Target, an NYN domain-containing protein: MATVAQSIKLAVLIDADNTSPNIVCFILAEIAKFGTASVKRAYGDWTSPGLNRWKTPLLENSIQPMQQFIYTTGKNLTDSAMIIDAMDLLYSKNFNGFYIISSDSDFT

Starting nanobody, numbered sequentially rather than by an antibody scheme: EVQLVESGGGLVQPGGSLRLSCAASGFTSSPAIMAWFRQAPGKEREGVSGISSRDGSTYYADSVKGRFTISSDNAKNTVYLQMNSLRPEDTAVYYCARIDYIPKGGRIRISEEYWGKGTLVTVSS

This is the structural model for those sequences.
């Protein structure tokens, strides 16, 4: 019996406006190789019909929907909210890292 | 030029088996997930199975676990889906997809999604 391996605790933050719900299960499976995703959050305007297809993936993957304020001008608002949330999680909780999932090439 | 070509679809009886192939060409060696999706008439396209190009690890939708097996032959740039114990509910157009991603520190950016034209699988008496 090998010694007990320490679990890497990860926070996974998903830009729902810029991520296909179809593929999220595959990306999460890839991330699972690096640790345990203790927190999974998807950010977007969940009142939008454009995110209706997320209903099943949210349930099946235990992803918490995080409501964003109304998007008046730029996609940068979602990026900033996710980055702030990632920093808060890292400093205020026992996480070893985080992953941000998006197709947006402007993501920092 | 990037291409994904599915083959192996057809008509099969319930309880039967079928093996789908997806030949990939023109791709770089960047990290990717090779995946099978399916779309039945009147339904949304759904993910079926995937395999990581990096280490061969696999994913299966709950509806196909234990019945379907995904594998790859990296020398041929070909991904296979072995479908056993087929049911009428498995009837769909099956699409091969490649999902390119860029891991960078604490980020995964989905850079491209490529799709094949699909191959029809019909499970019927």
């Amino acid at each position: 019996m090998a010694t007990v391996a320490q679990s890497i605790k990860l926070a996974v933050l998903i830009d729902a406006d810029n991520t296909s719900p179809n593929i999220v299960c595959f990306i999460l499976a890839e991330i699972a190789k690096f640790g345990t995703a203790s927190v999974k959050r998807a950010y977007g305007d969940w009142t939008s019909p454009g995110l209706n297809r997320w209903k099943t993936p949210l349930l099946e993957n235990s992803i918490q929907p995080m409501q964003q304020f109304i998007y008046t001008t730029g996609k940068n608002l979602t990026d900033s909210a996710m980055i702030i949330d990632a920093m808060d999680l890292l400093y205020s909780k026992n996480f070893n890292g985080f992953y941000i999932i998006s197709s947006d090439s402007d993501f920092t | 030029e990037v291409q994904l070509v599915e083959s192996g679809g057809g008509l099969v009886q319930p309880g039967g088996s079928l093996r789908l192939s997806c030949a990939a060409s023109g791709f770089t060696s960047s990290p990717a997930i090779m995946a099978w999706f399916r779309q039945a008439p009147g339904k949304e396209r759904e993910g079926v199975s995937g395999i990581s190009s990096r280490d061969g690890s696999t994913y299966y939708a709950d509806s196909v676990k234990g019945r379907f097996t995904i594998s790859s032959d990296n020398a041929k740039n070909t991904v296979y889906l072995q479908m056993n114990s087929l049911r009428p509910e498995d009837t769909a157009v099956y699409y091969c997809a490649r999902i390119d991603y860029i891991p960078k520190g604490g980020r995964i950016r989905i850079s491209e999604e490529y799709w094949g034209k699909g191959t029809l699988v019909t499970v019927s008496s």

Every structure and binding effect described here is predicted by computation rather than measured.

## Mutant 1: G106R

Q: What happens when G106R gives a CDR3 glycine a long, charged side chain?

A: The substitution is predicted to be neutral. Arg106 adds a contact with target Phe98 and keeps the glycine's backbone hydrogen bond to target Ile100, which suggests that the main chain matters most here. The starting design remains the incumbent, the best so far.

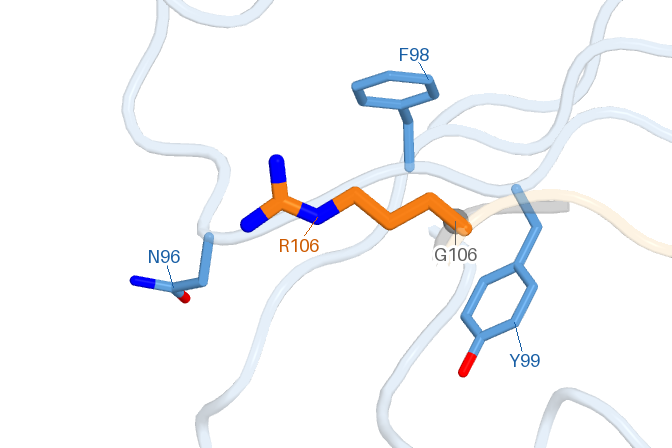
G106R near target Asn96, Phe98 and Tyr99, with the old side chain gray, the new one orange and target residues blue. Dashes in these pictures mark polar contacts in a single prediction; the text counts only contacts that most of the models share.

## Mutant 2: D55E

Q: How does D55E, which lengthens an acidic CDR2 side chain, fare?

A: Computed binding goes down. Asp55 forms a salt bridge with target Lys33, despite lying near the target's like-charged Glu30. The mutant cannot be placed reliably, so keeping the charge is apparently not enough.

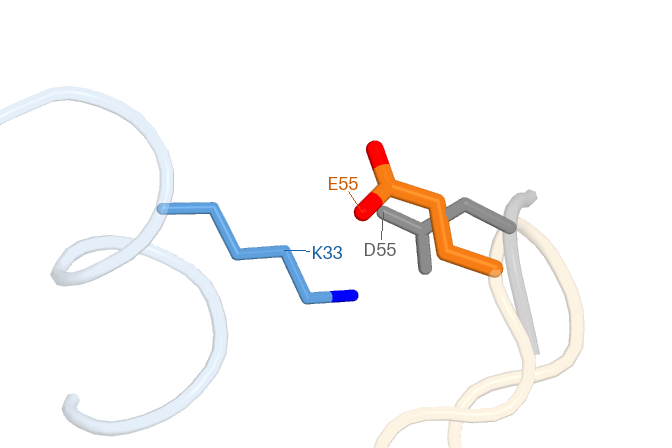
D55E beside target Lys33.

## Mutant 3: S30G, Y101L, E113P

Q: What about S30G in CDR1 together with Y101L and E113P in CDR3?

A: This mutant is predicted to bind more weakly, and its position is uncertain. In the incumbent, Ser30 has no lasting contact, Tyr101 hydrogen-bonds to target Glu30, and Glu113 rests on target Ile23. Leucine cannot supply that hydrogen bond, but any of the substitutions could be responsible.

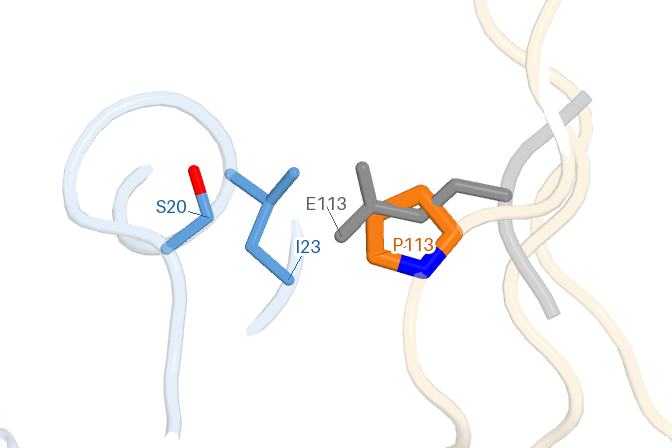
E113P near target Ser20 and Ile23.

## Mutant 4: D55K

Q: Suppose D55K reverses the charge at this CDR2 position. What follows?

A: It is predicted to be deleterious. No dependable binding mode emerges, and lysine would probably repel target Lys33, the aspartate's partner. Since glutamate also loses, both length and charge seem to count.

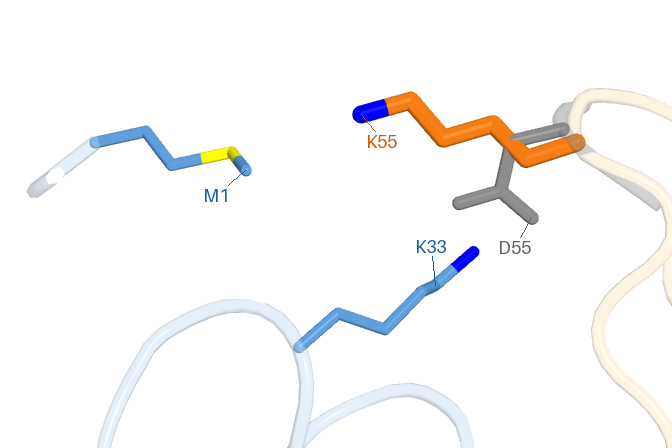
D55K with target Met1 and Lys33.

## Mutant 5: E113V

Q: What does E113V do by trading a CDR3 acid for a small hydrophobic residue?

A: Computed binding goes up, and this mutant becomes the incumbent. Val113 only grazes target Ile23, on which glutamate rested, so the benefit may come from removing a charge beside a nonpolar surface. Elsewhere, binder Ile99 gains contact with target Phe26, and binder Arg107 exchanges a hydrogen bond to the target's Phe107 backbone for a salt bridge with its Asp79.

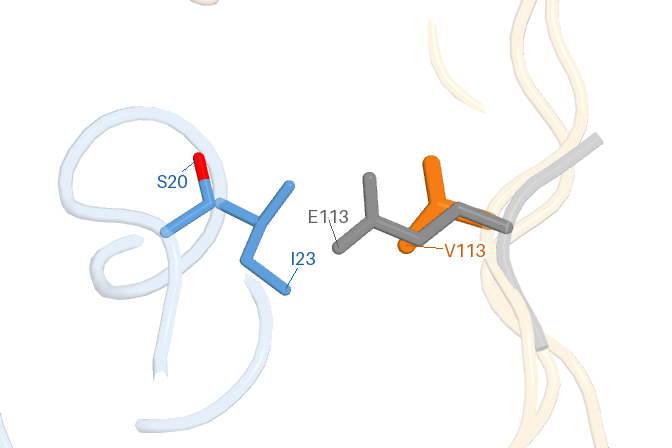
E113V near target Ser20 and Ile23.

## Mutant 6: D55F, I110P, V113I

Q: Where does D55F in CDR2 lead when combined with I110P and V113I in CDR3?

A: The combination is predicted to weaken binding greatly. The nanobody sits differently: Phe55 meets target Asn76 and Asp79, Pro110 meets target Phe34, and Ile113 meets target Leu90 and Phe98. Gone are Asp55's salt bridge and Ile110's backbone hydrogen bond to target Ser102. Proline, lacking an amide hydrogen, may disrupt strand pairing, though its effect is not isolated.

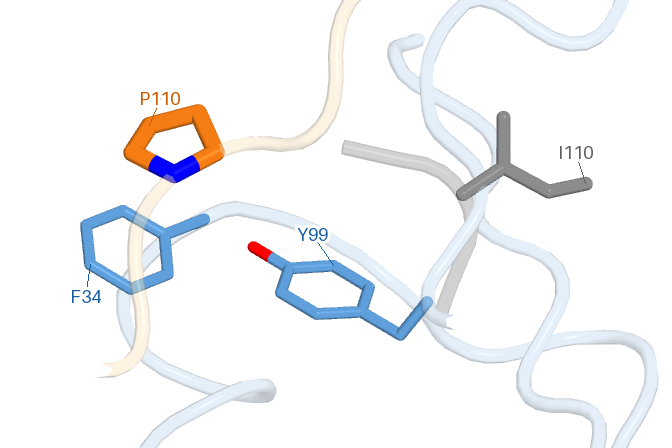
I110P near target Phe34 and Tyr99, with the old binder laid onto the new pose.

## Mutant 7: I110Y

Q: And if I110Y alone puts an aromatic ring at this CDR3 position?

A: Computed binding goes down sharply. Ile110 fits against target Ile23, Ile27 and Ser103 while its backbone pairs with target Ser102. The mutant finds no convincing placement, perhaps because tyrosine is too bulky for that space.

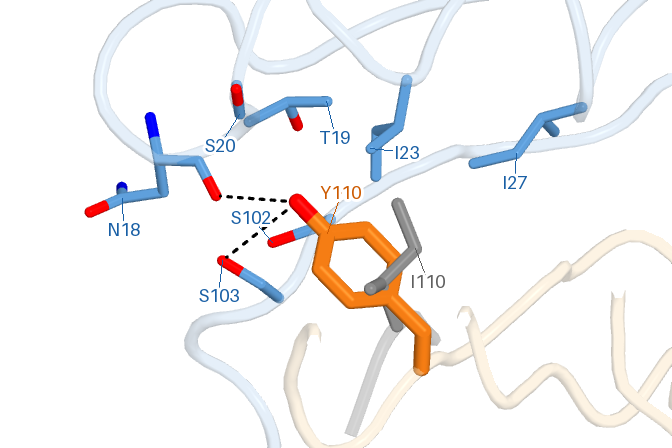
I110Y among target residues including Ile23, Ile27, Ser102 and Ser103.

## Mutant 8: E112N

Q: What comes of E112N, which replaces a CDR3 acid with a shorter, neutral amide?

A: This mutant is predicted to bind more tightly and takes over as incumbent, carrying E113V with it. Glu112 has no steady partner, whereas Asn112 lies against target Phe107. Binder Ile110 and Val113 now touch that residue too, and framework Trp115 hydrogen-bonds to its backbone. Asparagine seems to let this whole stretch close around the phenylalanine.

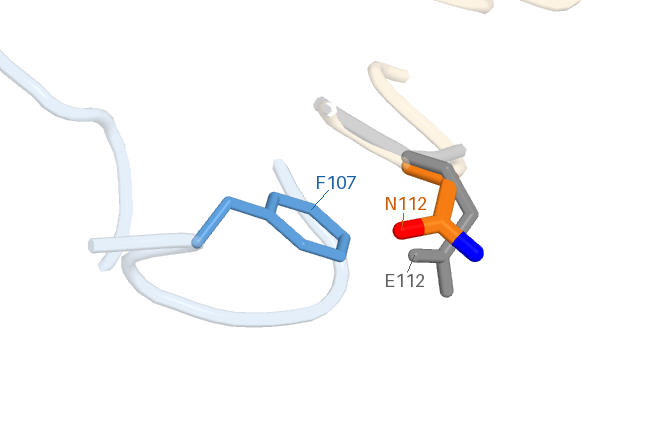
E112N beside target Phe107.

## Mutant 9: G106R

Q: How does G106R behave in this altered CDR3?

A: Computed binding is again about unchanged, and the incumbent stays. The backbone bond to target Ile100 persists, and arginine's added contact with target Phe98 brings no evident gain.

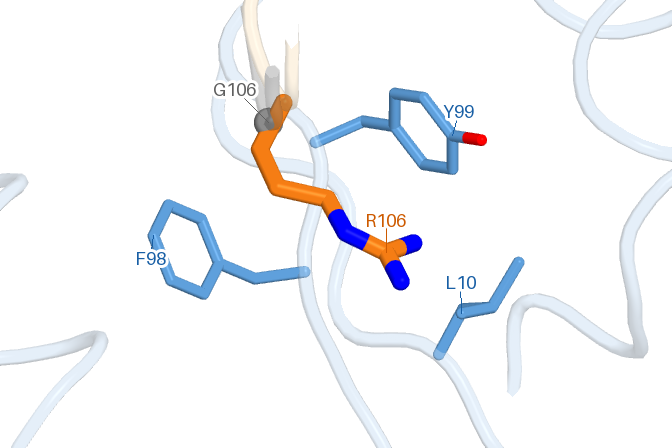
G106R near target Leu10, Phe98 and Tyr99.

## Mutant 10: S111K

Q: What is the effect of adding a positive charge to CDR3 with S111K?

A: It is predicted to weaken binding. Ser111 brushes target Asp104 and Phe107, while lysine brushes only Asp104 and forms no salt bridge. Binder Trp115 also loses its hydrogen bond to target Phe107, suggesting that the longer side chain unsettles this corner.

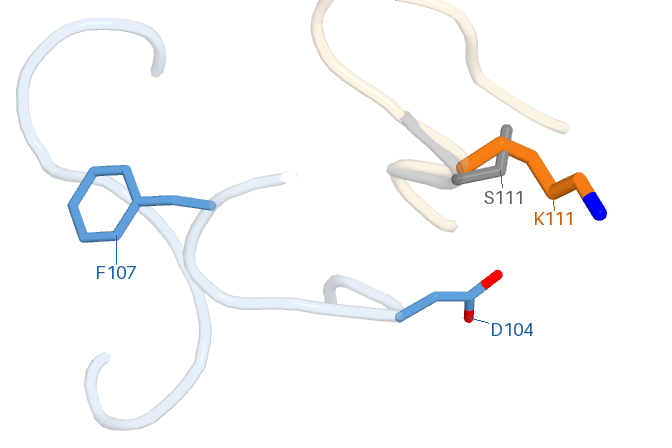
S111K near target Asp104 and Phe107.

## Mutant 11: I33W

Q: What if I33W brings a much larger side chain into CDR1?

A: The change is predicted to be neutral and is not kept. Trp33 retains isoleucine's contacts with target Phe26 and Glu30, reaches target Ala29, and hydrogen-bonds to Glu30. That glutamate also gains a salt bridge with binder Arg54 but loses its hydrogen bond with binder Ser52, so gains and losses may cancel.

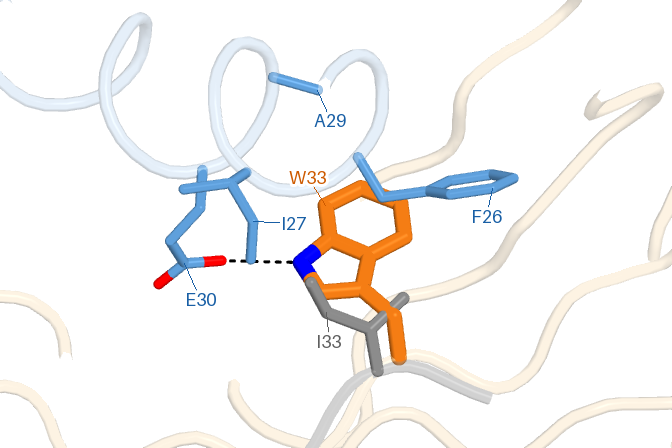
I33W against target Phe26, Ile27, Ala29 and Glu30.

## Mutant 12: R107T

Q: How does the design respond to R107T, which makes a CDR3 residue short and uncharged?

A: It is predicted to bind far more weakly. Arg107 forms a salt bridge with target Asp79 and lies along target Ile100, whereas threonine only skims target Tyr99 and Ile100. Binder Trp115 loses its hydrogen bond as well, although binder Ile33 gains contact with target Ile27. Arginine's reach and charge probably both matter.

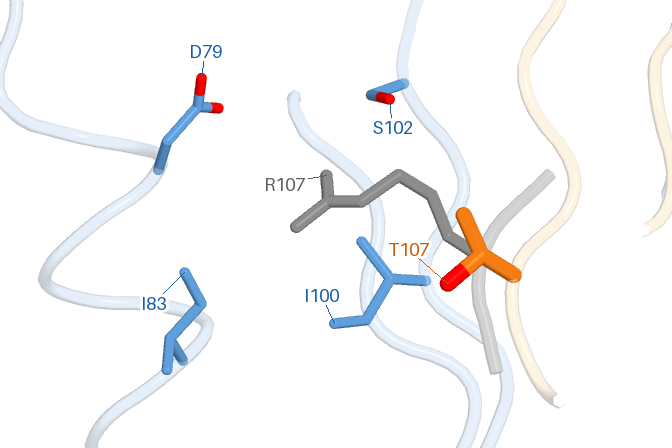
R107T with target Asp79, Ile83, Ile100 and Ser102.

## Mutant 13: G50A, Y59H, I108V

Q: What do G50A and Y59H in CDR2 add up to with I108V in CDR3?

A: Together they are predicted to be strongly deleterious, leaving no well-defined complex. In the incumbent, Gly50 grazes target Phe26, Tyr59 covers target Cys25, Phe26 and Ala29, and Ile108 nestles against target Ile27, Ile31 and Tyr99. Crowding at the glycine or thinner packing at the other sites is plausible, but these cannot be separated.

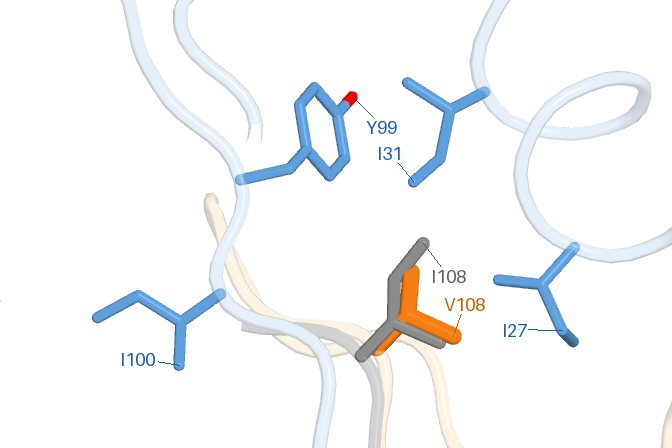
I108V near target Ile27, Ile31, Tyr99 and Ile100.

## Mutant 14: N112L

Q: What happens when N112L swaps the CDR3 amide for a hydrophobic group of similar shape?

A: Computed binding goes down steeply, and the mutant cannot be positioned with confidence. Asn112's contact with target Phe107 does not explain this, since leucine ordinarily suits an aromatic neighbor. With glutamate also inferior, the site may prefer a compact, neutral, polar residue.

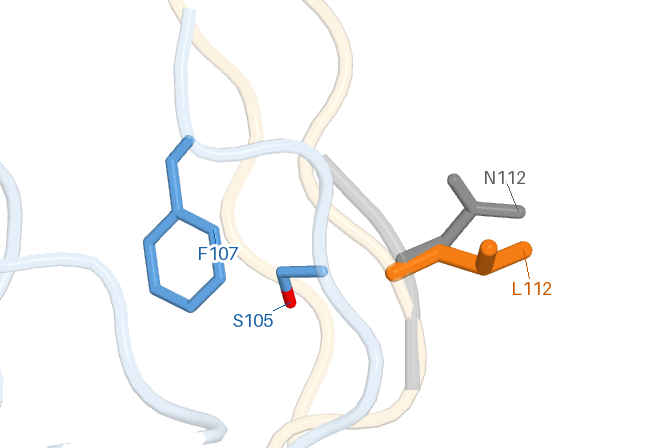
N112L near target Ser105 and Phe107.

## Mutant 15: G50W, S52K, Y101V

Q: How do G50W and S52K in CDR2 fare alongside Y101V in CDR3?

A: The mutant is predicted to bind much more weakly, with no trustworthy placement. The substitutions remove the Ser52 hydroxyl that bonds to target Glu30 and Lys33, and the Tyr101 hydroxyl that can bond to that same glutamate. Tryptophan may also crowd target Phe26. No single change can be blamed.

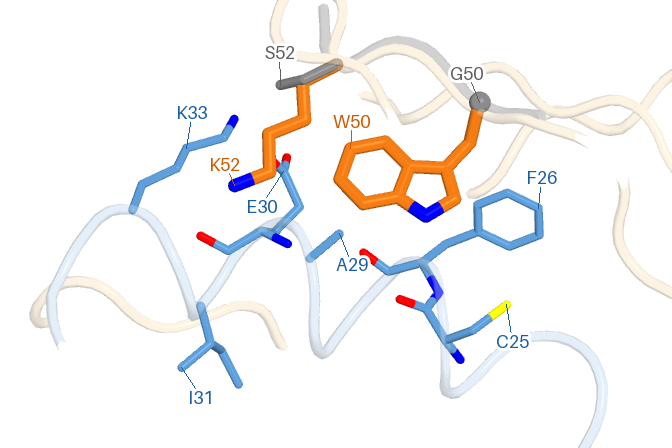
S52K and G50W near target Phe26, Glu30 and Lys33, with the mutant laid onto the earlier design's pose.

## Mutant 16: Y59N, P103I, G106R

Q: What results from Y59N in CDR2 with P103I and G106R in CDR3?

A: The set is predicted to strengthen binding and gives a new incumbent. Asn59 keeps tyrosine's contacts with target Phe26 and Ala29 but releases target Cys25. Ile103 reaches target Phe34, whereas proline has no steady partner, and Arg106 again meets target Phe98. As G106R alone is neutral, the gain presumably needs at least one of the others. The new hydrophobic contact at Phe34 is a plausible but unproven source.

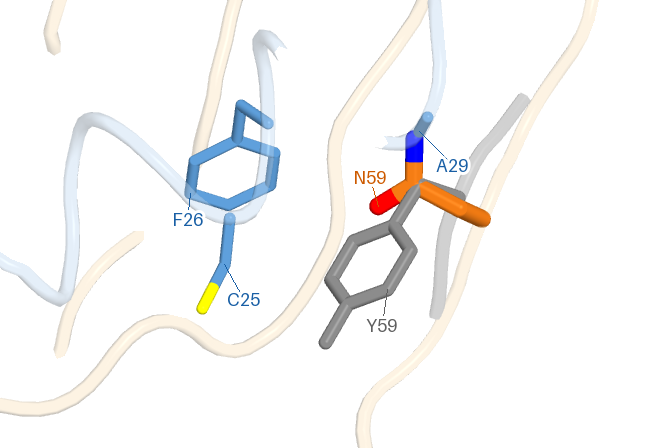
Y59N beside target Cys25, Phe26 and Ala29.

## What the target favors

The best design is mutant 16, which carries Y59N, P103I, G106R, E112N and E113V and is predicted to bind far more tightly than the starting nanobody.

Final sequence: EVQLVESGGGLVQPGGSLRLSCAASGFTSSPAIMAWFRQAPGKEREGVSGISSRDGSTNYADSVKGRFTISSDNAKNTVYLQMNSLRPEDTAVYYCARIDYIIKGRRIRISNVYWGKGTLVTVSS

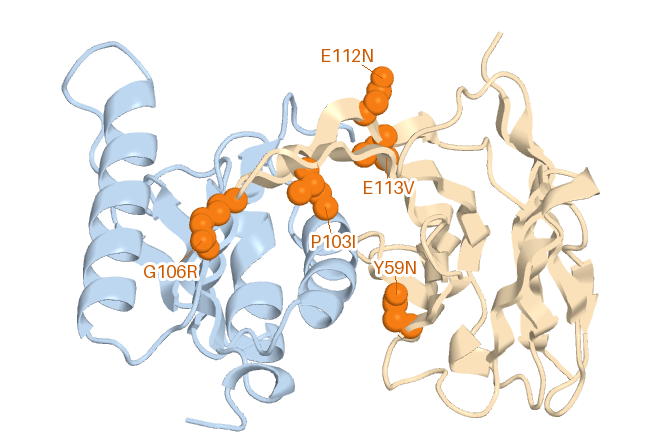
The whole final complex, with the target pale blue, the binder pale orange and side chains that differ from the start as orange spheres.

The predictions favor a CDR3 whose backbone, at positions 106, 108 and 110, pairs with target Ile100, Ser102 and Asp104. Along that stretch, binder Ile108 and Ile110 present branched hydrophobic side chains to the target helix around Ile27, and binder Arg107 extends a positive charge to target Asp79. Near target Phe107 and Ile23, the binder's small, uncharged Asn112 and Val113 are preferred to glutamates. A hydrophobic residue at binder position 103 may also help.

Along the helix, the favored binder surrounds target Phe26 with nonpolar Ile33, Ala35, Phe37 and Ile99. It meets target Glu30 and Lys33 with hydroxyl-bearing Ser52, Ser57 and Tyr101, and pairs that lysine with the short acid Asp55.

In the binder, the predictions argue against lengthening or reversing the charge of Asp55, trading Arg107 for threonine, or placing tyrosine at 110, lysine at 111 or leucine at 112. Positions 33 and 106 accept larger side chains, but their added contacts alone do not improve computed binding.